# Editing a nanobody against an Azospirillum toxin

A tyrosine in the C-terminal helix marked the site on the target, a toxin from Azospirillum. Beside it lay a strand that alternated hydrophobic and acidic side chains.

Target sequence, possibly one domain of the toxin: MHCWDDAKNEANRAKHGIDFAAAVLVFEALTVEFEVADSLARYGEVRLNAFGTIADRLFLCVYTPRCGWRHIISLRRASKKEVQLYG

Starting nanobody (VHH): DVQLVESGGGLVQPGGSLRLSCAASGRTFVGPPMGWFRQAPGKAREFVVAINFKGTTKDAVSLEGRFTISRDNAKNTVYLQINSLRPEDTAVYYCASKKANPLDLIPSESDADYWGQGTLVTVSS

This is the structural model for those sequences.
């Protein structure tokens, strides 16, 4: 299941136009998942990049795993470069 | 955490073929670089073949193309097809993966983050 900070979700909606509730769709069509470089040193936690498709568009969800849950940190459309690399 | 489990090893005749499988479980594990290594009795573990997220592969030149890697992302599984088996292919075969940089390959042991327990292949007449 998924969880998040409400303030971070509101910031994500303002910046990217996407609600964190949509993260389930990324994970239903996951293309690749890998660790964020140096995330433990930078943030004090392991963070993961999850790329998945929603309606033929690639999205990136960044999250940290917590006790069998995914704590969502950000959710956005993949950039052009990210589509070339991970699409 | 991630677990890799190899299967498909066994006793085969020279000239035969064998398909090994490596299934990933644990944390969601989609699209990472994967590789196969082997360790013959009394020898160092050596690179066999690798595949990255995009399906780019690399194999050990000395194996003459007899070893082919493929992947099925829906099943979270990679395969090693071994053809024209020879007695010198007798070894424990290990699956390996990398936790980051999905476009990389795994050309050496030091590039791998996760290892399976191995599956034994014995080639004898």
């Amino acid at each position: 299941m998924h969880c998040w900070d409400d303030a971070k979700n509101e910031a994500n909606r303002a910046k990217h136009g996407i609600d964190f509730a949509a993260a389930v769709l990324v994970f239903e069509a996951l293309t690749v998942e890998f660790e964020v470089a140096d995330s433990l040193a930078r943030y004090g936690e392991v963070r993961l990049n999850a790329f998945g498709t929603i309606a033929d568009r690639l999205f990136l969800c960044v999250y940290t795993p917590r006790c069998g849950w995914r704590h969502i940190i950000s959710l956005r459309r993949a950039s052009k470069k990210e589509v070339q690399l991970y699409g | 955490d991630v677990q890799l489990v190899e299967s498909g090893g066994g006793l085969v005749q020279p000239g035969g073929s064998l398909r090994l499988s490596c299934a990933a479980s644990g944390r969601t594990f989609v699209g990472p670089p994967m590789g196969w290594f082997r360790q013959a009795p009394g020898k160092a573990r050596e690179f066999v073949v690798a595949i990255n997220f995009k399906g780019t592969t690399k194999d050990a030149v000395s194996l003459e193309g007899r070893f082919t890697i493929s992947r099925d992302n829906a099943k979270n599984t990679v395969y090693l097809q071994i053809n024209s088996l020879r007695p010198e292919d007798t070894a424990v075969y290990y699956c390996a993966s990398k936790k980051a940089n999905p476009l990389d390959l795994i050309p050496s042991e030091s590039d791998a983050d996760y290892w399976g327990q191995g599956t034994l292949v014995t080639v004898s007449s």

All structures and binding outcomes here were computed, and none was measured in an experiment. Numbering runs sequentially along each chain rather than following an antibody scheme.

## Mutant 1

T28I with P102L was predicted to diminish binding relative to the starting design. In CDR3, P102 had nestled against the target's V32, F34 and Y86, while T28 in CDR1 had only grazed the toxin. The mutant could not be placed reliably. Proline offers a compact nonpolar surface and restrains its loop, so leucine may have fitted less well, although neither edit was isolated.

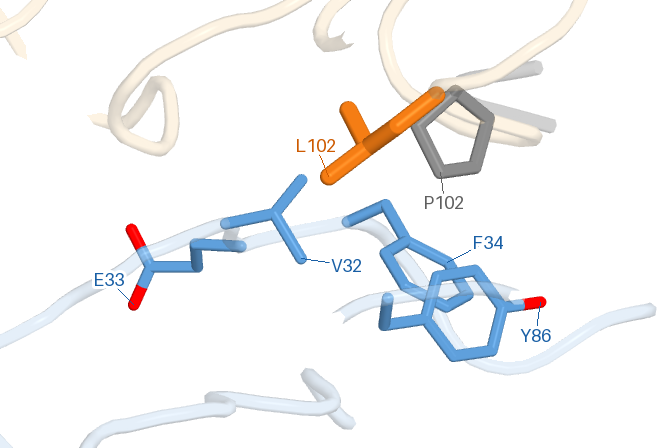
P102L laid onto the earlier pose, with the old side chain gray, the new one orange and target V32, E33, F34 and Y86 blue. Each close-up shows one of several predicted models, with close polar atoms joined by dashes; the discussion ignores those that don't recur across predictions.

## Mutant 2

Combining T28S, A100L and P102D diminished predicted binding. The nanobody's position became uncertain. A100 in CDR3 had lightly brushed target F34 and E35, and leucine added bulk there. Aspartate at 102 would have brought charge to a hydrophobic patch, a plausible but unproven cause.

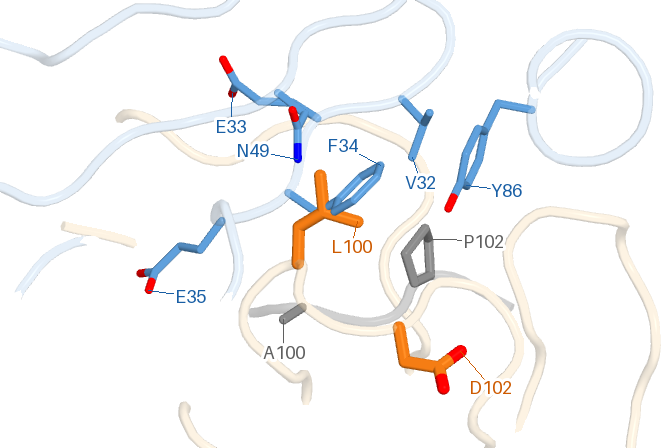
A100L and P102D laid onto the earlier pose, near target V32, F34, E35 and Y86.

## Mutant 3

T28G, V30P and P102H together were expected to diminish binding. V30 in CDR1 had rested on target L30 and V32 and made a backbone-to-backbone hydrogen bond with target E33. No dependable complex emerged. Proline lacks an amide hydrogen and might have disturbed that pairing, but the other edits could also have contributed.

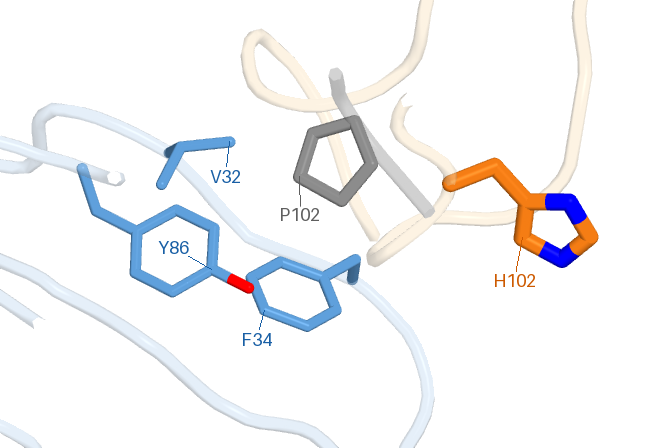
P102H laid onto the earlier pose, beside target V32, F34 and Y86.

## Mutant 4

A100V left predicted binding about the same. Valine leaned on target E35, which alanine had hardly reached, and nanobody L103 gained contact with target Y86. The extra packing brought no evident benefit, and the starting design was retained.

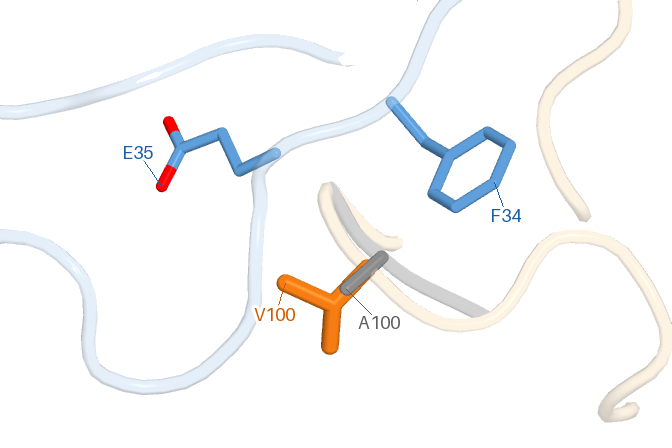
A100V beside target F34 and E35.

## Mutant 5

With K54R and L103V, modelled binding was essentially unchanged. K54 in CDR2 had lain against target L85 and hydrogen-bonded to the backbone of G87; arginine bonded to the target backbone at Q84, L85 and G87. In CDR3, valine at 103 traded packing on target L85 for Y86. A gain and a loss may have cancelled, and neither edit was kept.

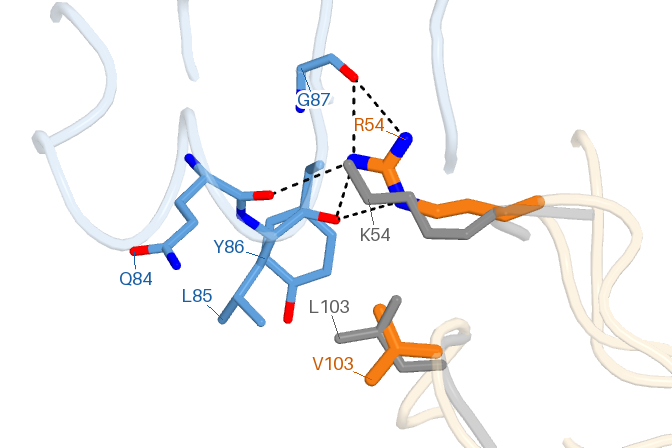
K54R and L103V with target Q84, L85, Y86 and G87.

## Mutant 6

L103R alone was predicted to boost binding. Leucine had contacted target L85, whereas arginine lay along both L85 and Y86 and hydrogen-bonded to the L85 backbone. Its long stem and hydrogen-donating tip probably suited the helix end, where carbonyls tend to be exposed. Nanobody R27 also gained packing on target P65, and nanobody V30 added hydrogen bonding to target E33. This became the best design so far.

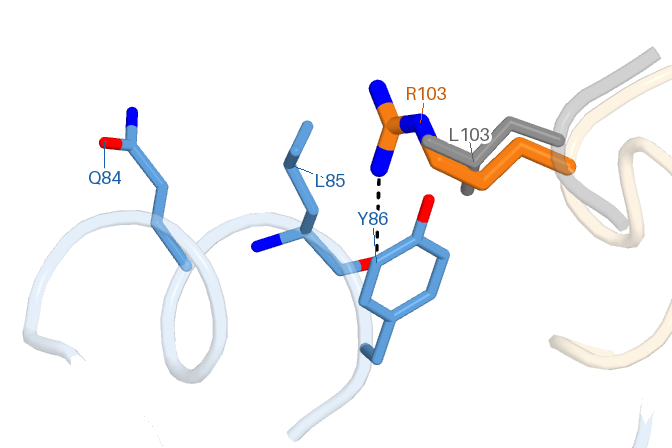
L103R with target Q84, L85 and Y86.

## Mutant 7

P102V and R103S sharply diminished predicted binding compared with the L103R design. No trustworthy placement was found. Serine was probably too short to reproduce arginine's contacts with target L85 and Y86, and valine removed the ring that had sat against target V32, F34 and Y86. Either loss could have mattered.

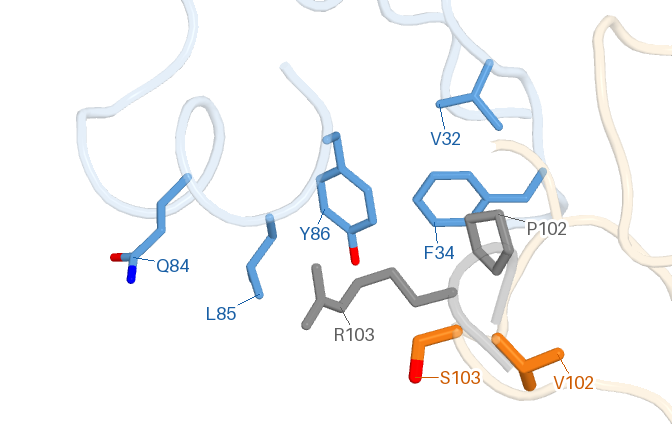
P102V and R103S laid onto the earlier pose, near target V32, F34, L85 and Y86.

## Mutant 8

The single edit K54F was expected to diminish binding greatly. In the best design so far, K54 only skimmed target Q84, L85 and G87, yet its replacement left the binding mode unresolved. A bulky ring with neither charge nor hydrogen-bond donors presumably matched the helix end poorly.

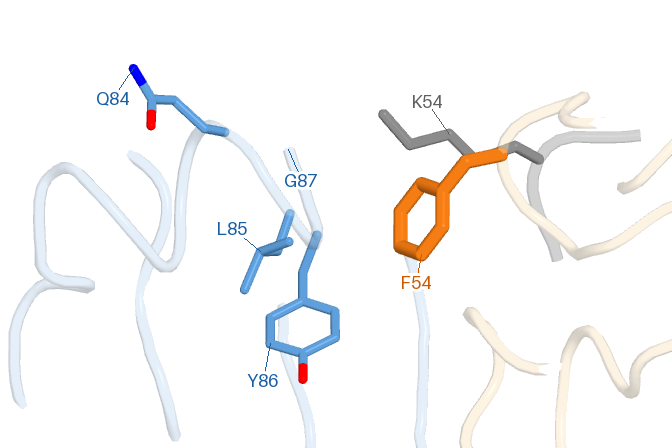
K54F with target Q84, L85, Y86 and G87.

## Mutant 9

After R27L, A100D and R103F, computed binding was much diminished. R27 in CDR1 had contacted target P65, and R103 had bonded to the backbone of target L85. Both positive charges were removed, and an acid arrived near target E35, possibly causing repulsion. The new complex was too uncertain to confirm this.

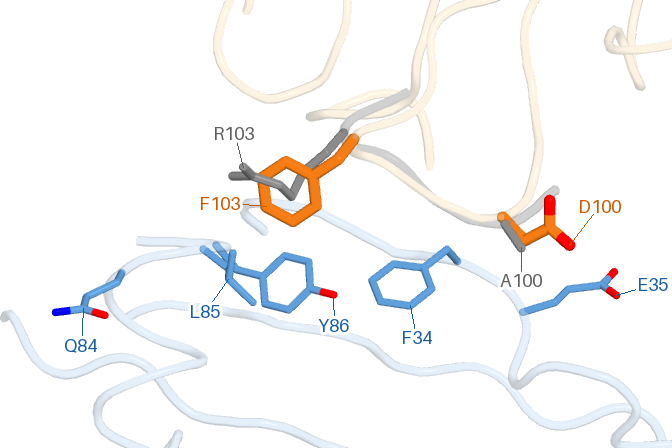
R103F and A100D near target F34, E35, L85 and Y86.

## Mutant 10

K99N was predicted to diminish binding severely. K99 in CDR3 had held target E35 through packing, a salt bridge and a hydrogen bond between their backbones. The shorter, neutral asparagine could not supply the salt bridge, which may explain why the mutant found no convincing position.

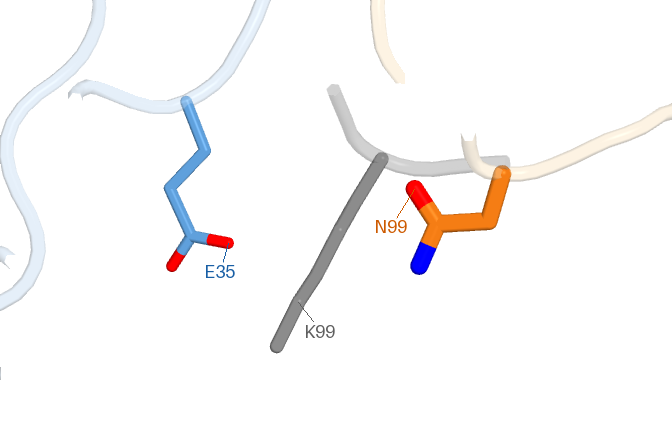
K99N beside target E35.

## Mutant 11

V30E strongly diminished modelled binding. Valine had sat against target L30 while its backbone hydrogen-bonded to target E33. The mutant's contacts could not be established, but a carboxylate was probably unwelcome between a hydrophobic side chain and another acid.

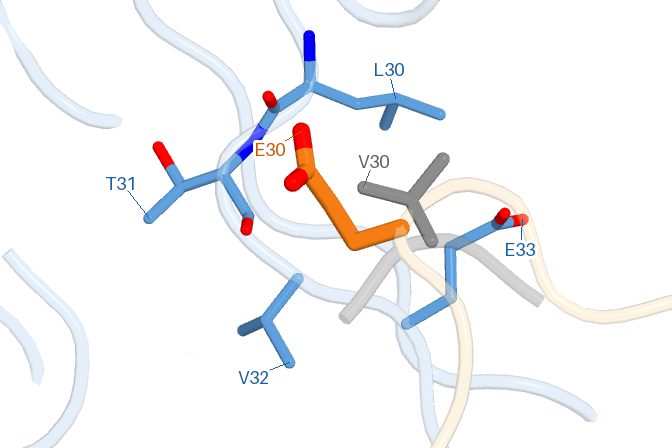
V30E laid onto the earlier pose, beside target L30, T31, V32 and E33.

## Mutant 12

Pairing F53L with K99Q greatly diminished expected binding. F53 in CDR2 had pressed against target V32 and Y86, and K99 had formed the salt bridge to target E35. No reliable arrangement remained. Losing the charge echoed K99N, so the cost of the smaller side chain at 53 stayed unclear.

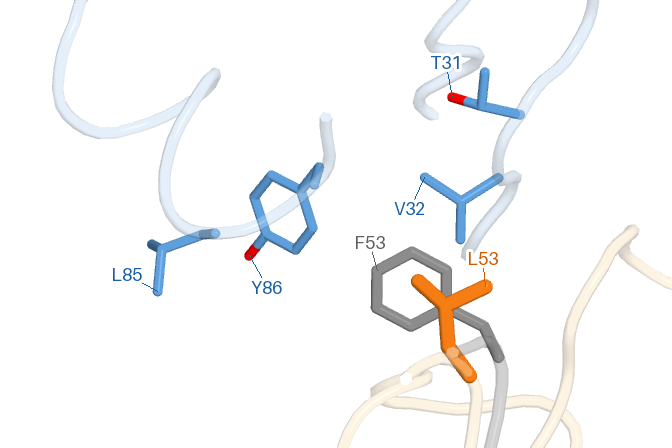
F53L with target T31, V32, L85 and Y86.

## Mutant 13

R103F, now by itself, was predicted to diminish binding sharply. Arginine had combined packing on target L85 and Y86 with a bond to the L85 backbone. Phenylalanine gave no well-defined complex, suggesting that hydrophobic bulk could not replace a flexible chain with a polar tip.

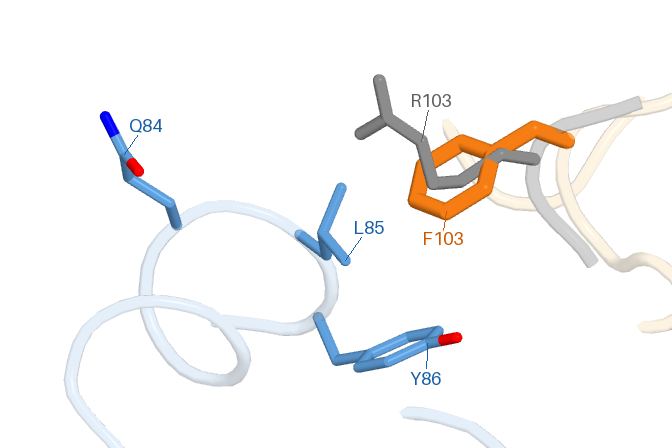
R103F with target Q84, L85 and Y86.

## Mutant 14

F29L, K54R and A100S together greatly boosted predicted binding. R54 hydrogen-bonded to the backbone of target Q84, L85 and G87, which lysine had scarcely reached. In CDR1, L29 kept phenylalanine's contacts with target E33 and L48 but not E35, while S100 remained at the fringe.

Arginine capping the helix end was a plausible explanation. However, the same bonds had brought no net gain alongside L103V in mutant 5, so no edit could take sole credit. All three joined L103R in the best design so far.

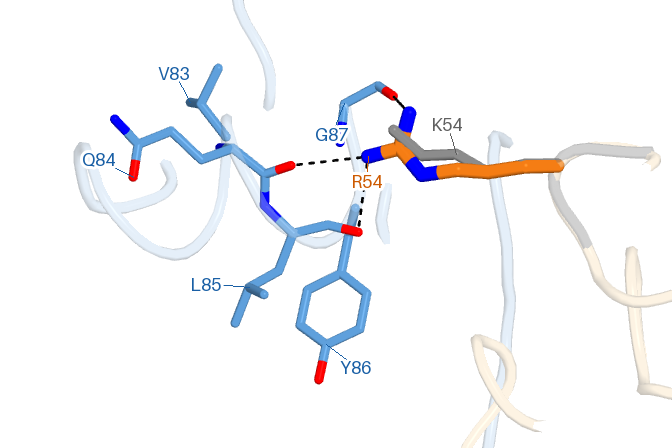
K54R with target V83, Q84, L85, Y86 and G87.

## Mutant 15

Adding P32A and P107E was expected to boost binding. Neither nanobody position, 32 in CDR1 or 107 in CDR3, touched the target consistently before or after, so contacts did not explain the gain. Removing prolines may have let the loops settle differently. Both edits were carried forward.

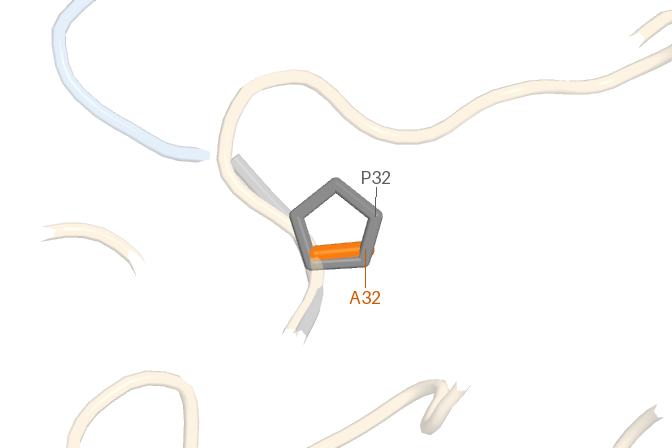
P32A in the nanobody, with no target residue close enough to draw.

## Mutant 16

Reverting three positions through L29F, R54K and R103L heavily diminished computed binding relative to mutant 15. F29 kept target L48 but lost E33, and K54 bonded only to the backbone of target L85. R103 had by then been packing on target L85 and Y86 without its earlier hydrogen bond; leucine retained just L85. Nanobody V30 also lost some hydrogen bonding to target E33, so both strand and helix appeared less well engaged.

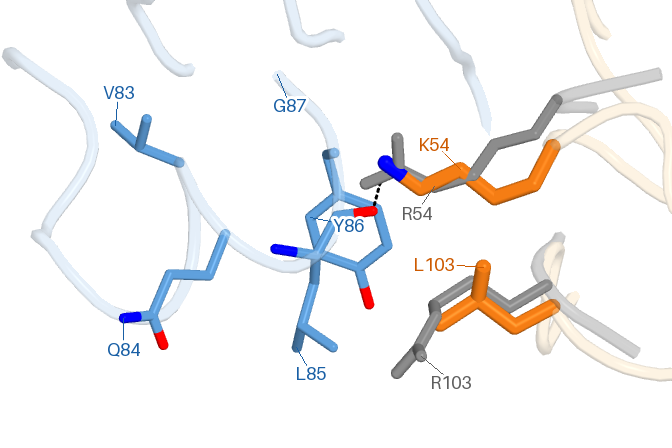
R54K and R103L near target Q84, L85, Y86 and G87.

## Mutant 17

F53V, R54V and S100H were predicted to diminish binding by a wide margin. F53 had covered target T31, V32 and Y86, and R54 had bonded to the toxin's terminal backbone. The mutant's orientation was unresolved. Valine probably lacked the reach for either role, and histidine's contribution was unknown.

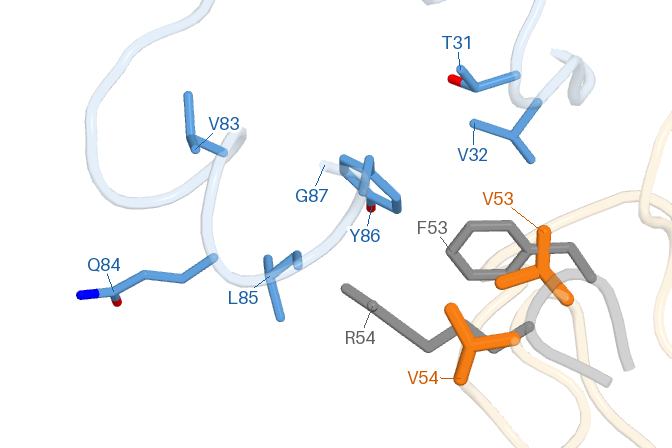
F53V and R54V near target T31, V32, Q84, L85, Y86 and G87.

## Mutant 18

With F53W, P102K and R103L, modelled binding was drastically diminished. W53 kept target V32 and Y86 but lost T31. K102 made no lasting contact, and L103 sat on target V32 and F34, proline's former partners, instead of the helix. CDR3 had apparently shifted, and K99 lost its backbone bond to target E35. Nanobody R27 also left target P65, and R54 lost its bond to target G87.

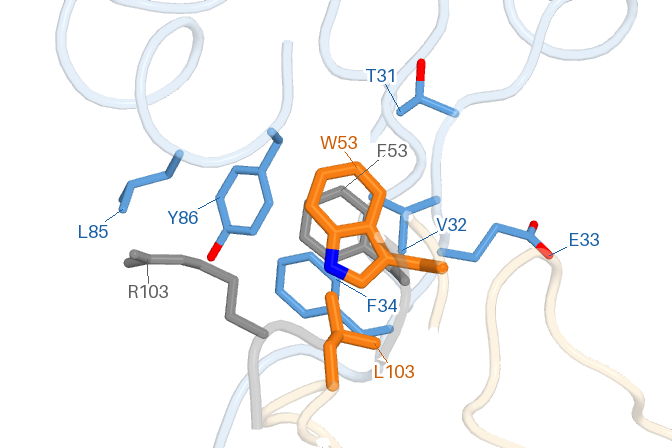
F53W and R103L near target T31, V32, F34, L85 and Y86.

## Mutant 19

The combination of L29F, K99R and R103L was expected to diminish binding steeply. R99 preserved lysine's interactions with target E35, which pointed suspicion at the other edits. F29 exchanged target E33 for E35, L103 lost target Y86, and nanobody V30 again gave up some hydrogen bonding to target E33, as it had when both reversions appeared in mutant 16.

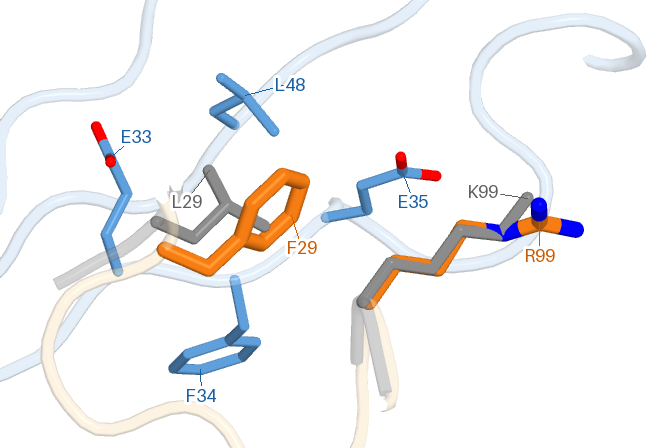
L29F and K99R with target E33, F34, E35 and L48.

## The overall best design

Mutant 15 finished best, with predicted binding far above that of the start. It carried F29L, P32A, K54R, A100S, L103R and P107E.

Final sequence: DVQLVESGGGLVQPGGSLRLSCAASGRTLVGAPMGWFRQAPGKAREFVVAINFRGTTKDAVSLEGRFTISRDNAKNTVYLQINSLRPEDTAVYYCASKKSNPRDLIESESDADYWGQGTLVTVSS

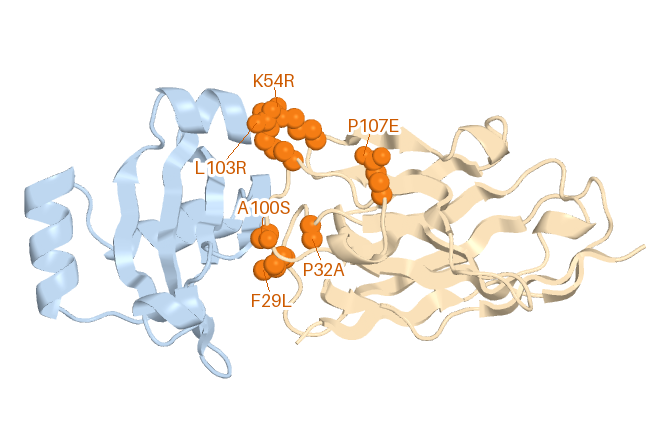
The final complex, with the target pale blue, the nanobody pale orange and side chains that differ from the start as orange spheres.

## What the target wanted from a binder

The predictions favored a nanobody that engaged both the strand and the helix end. Along the strand, that meant backbone pairing with target E33 and E35, supported by a small hydrophobic V30 and a positively charged K99. Nanobody L29 and R27 added packing on target L48 and P65, respectively.

Around target V32 and Y86, the favored designs kept an aromatic F53 and a compact P102, although neither was ever edited alone. At the helix end, they carried long, hydrogen-donating arginines at 54 and 103, with only the benefit at 103 shown in isolation. Replacing the nanobody's prolines at 32 and 107 was favored as a pair, and position 100 tolerated small neutral residues.

The predictions disfavored glutamate at nanobody position 30, loss of the charge at 99, phenylalanine at 54 or 103, and every combination that replaced F53 or P102.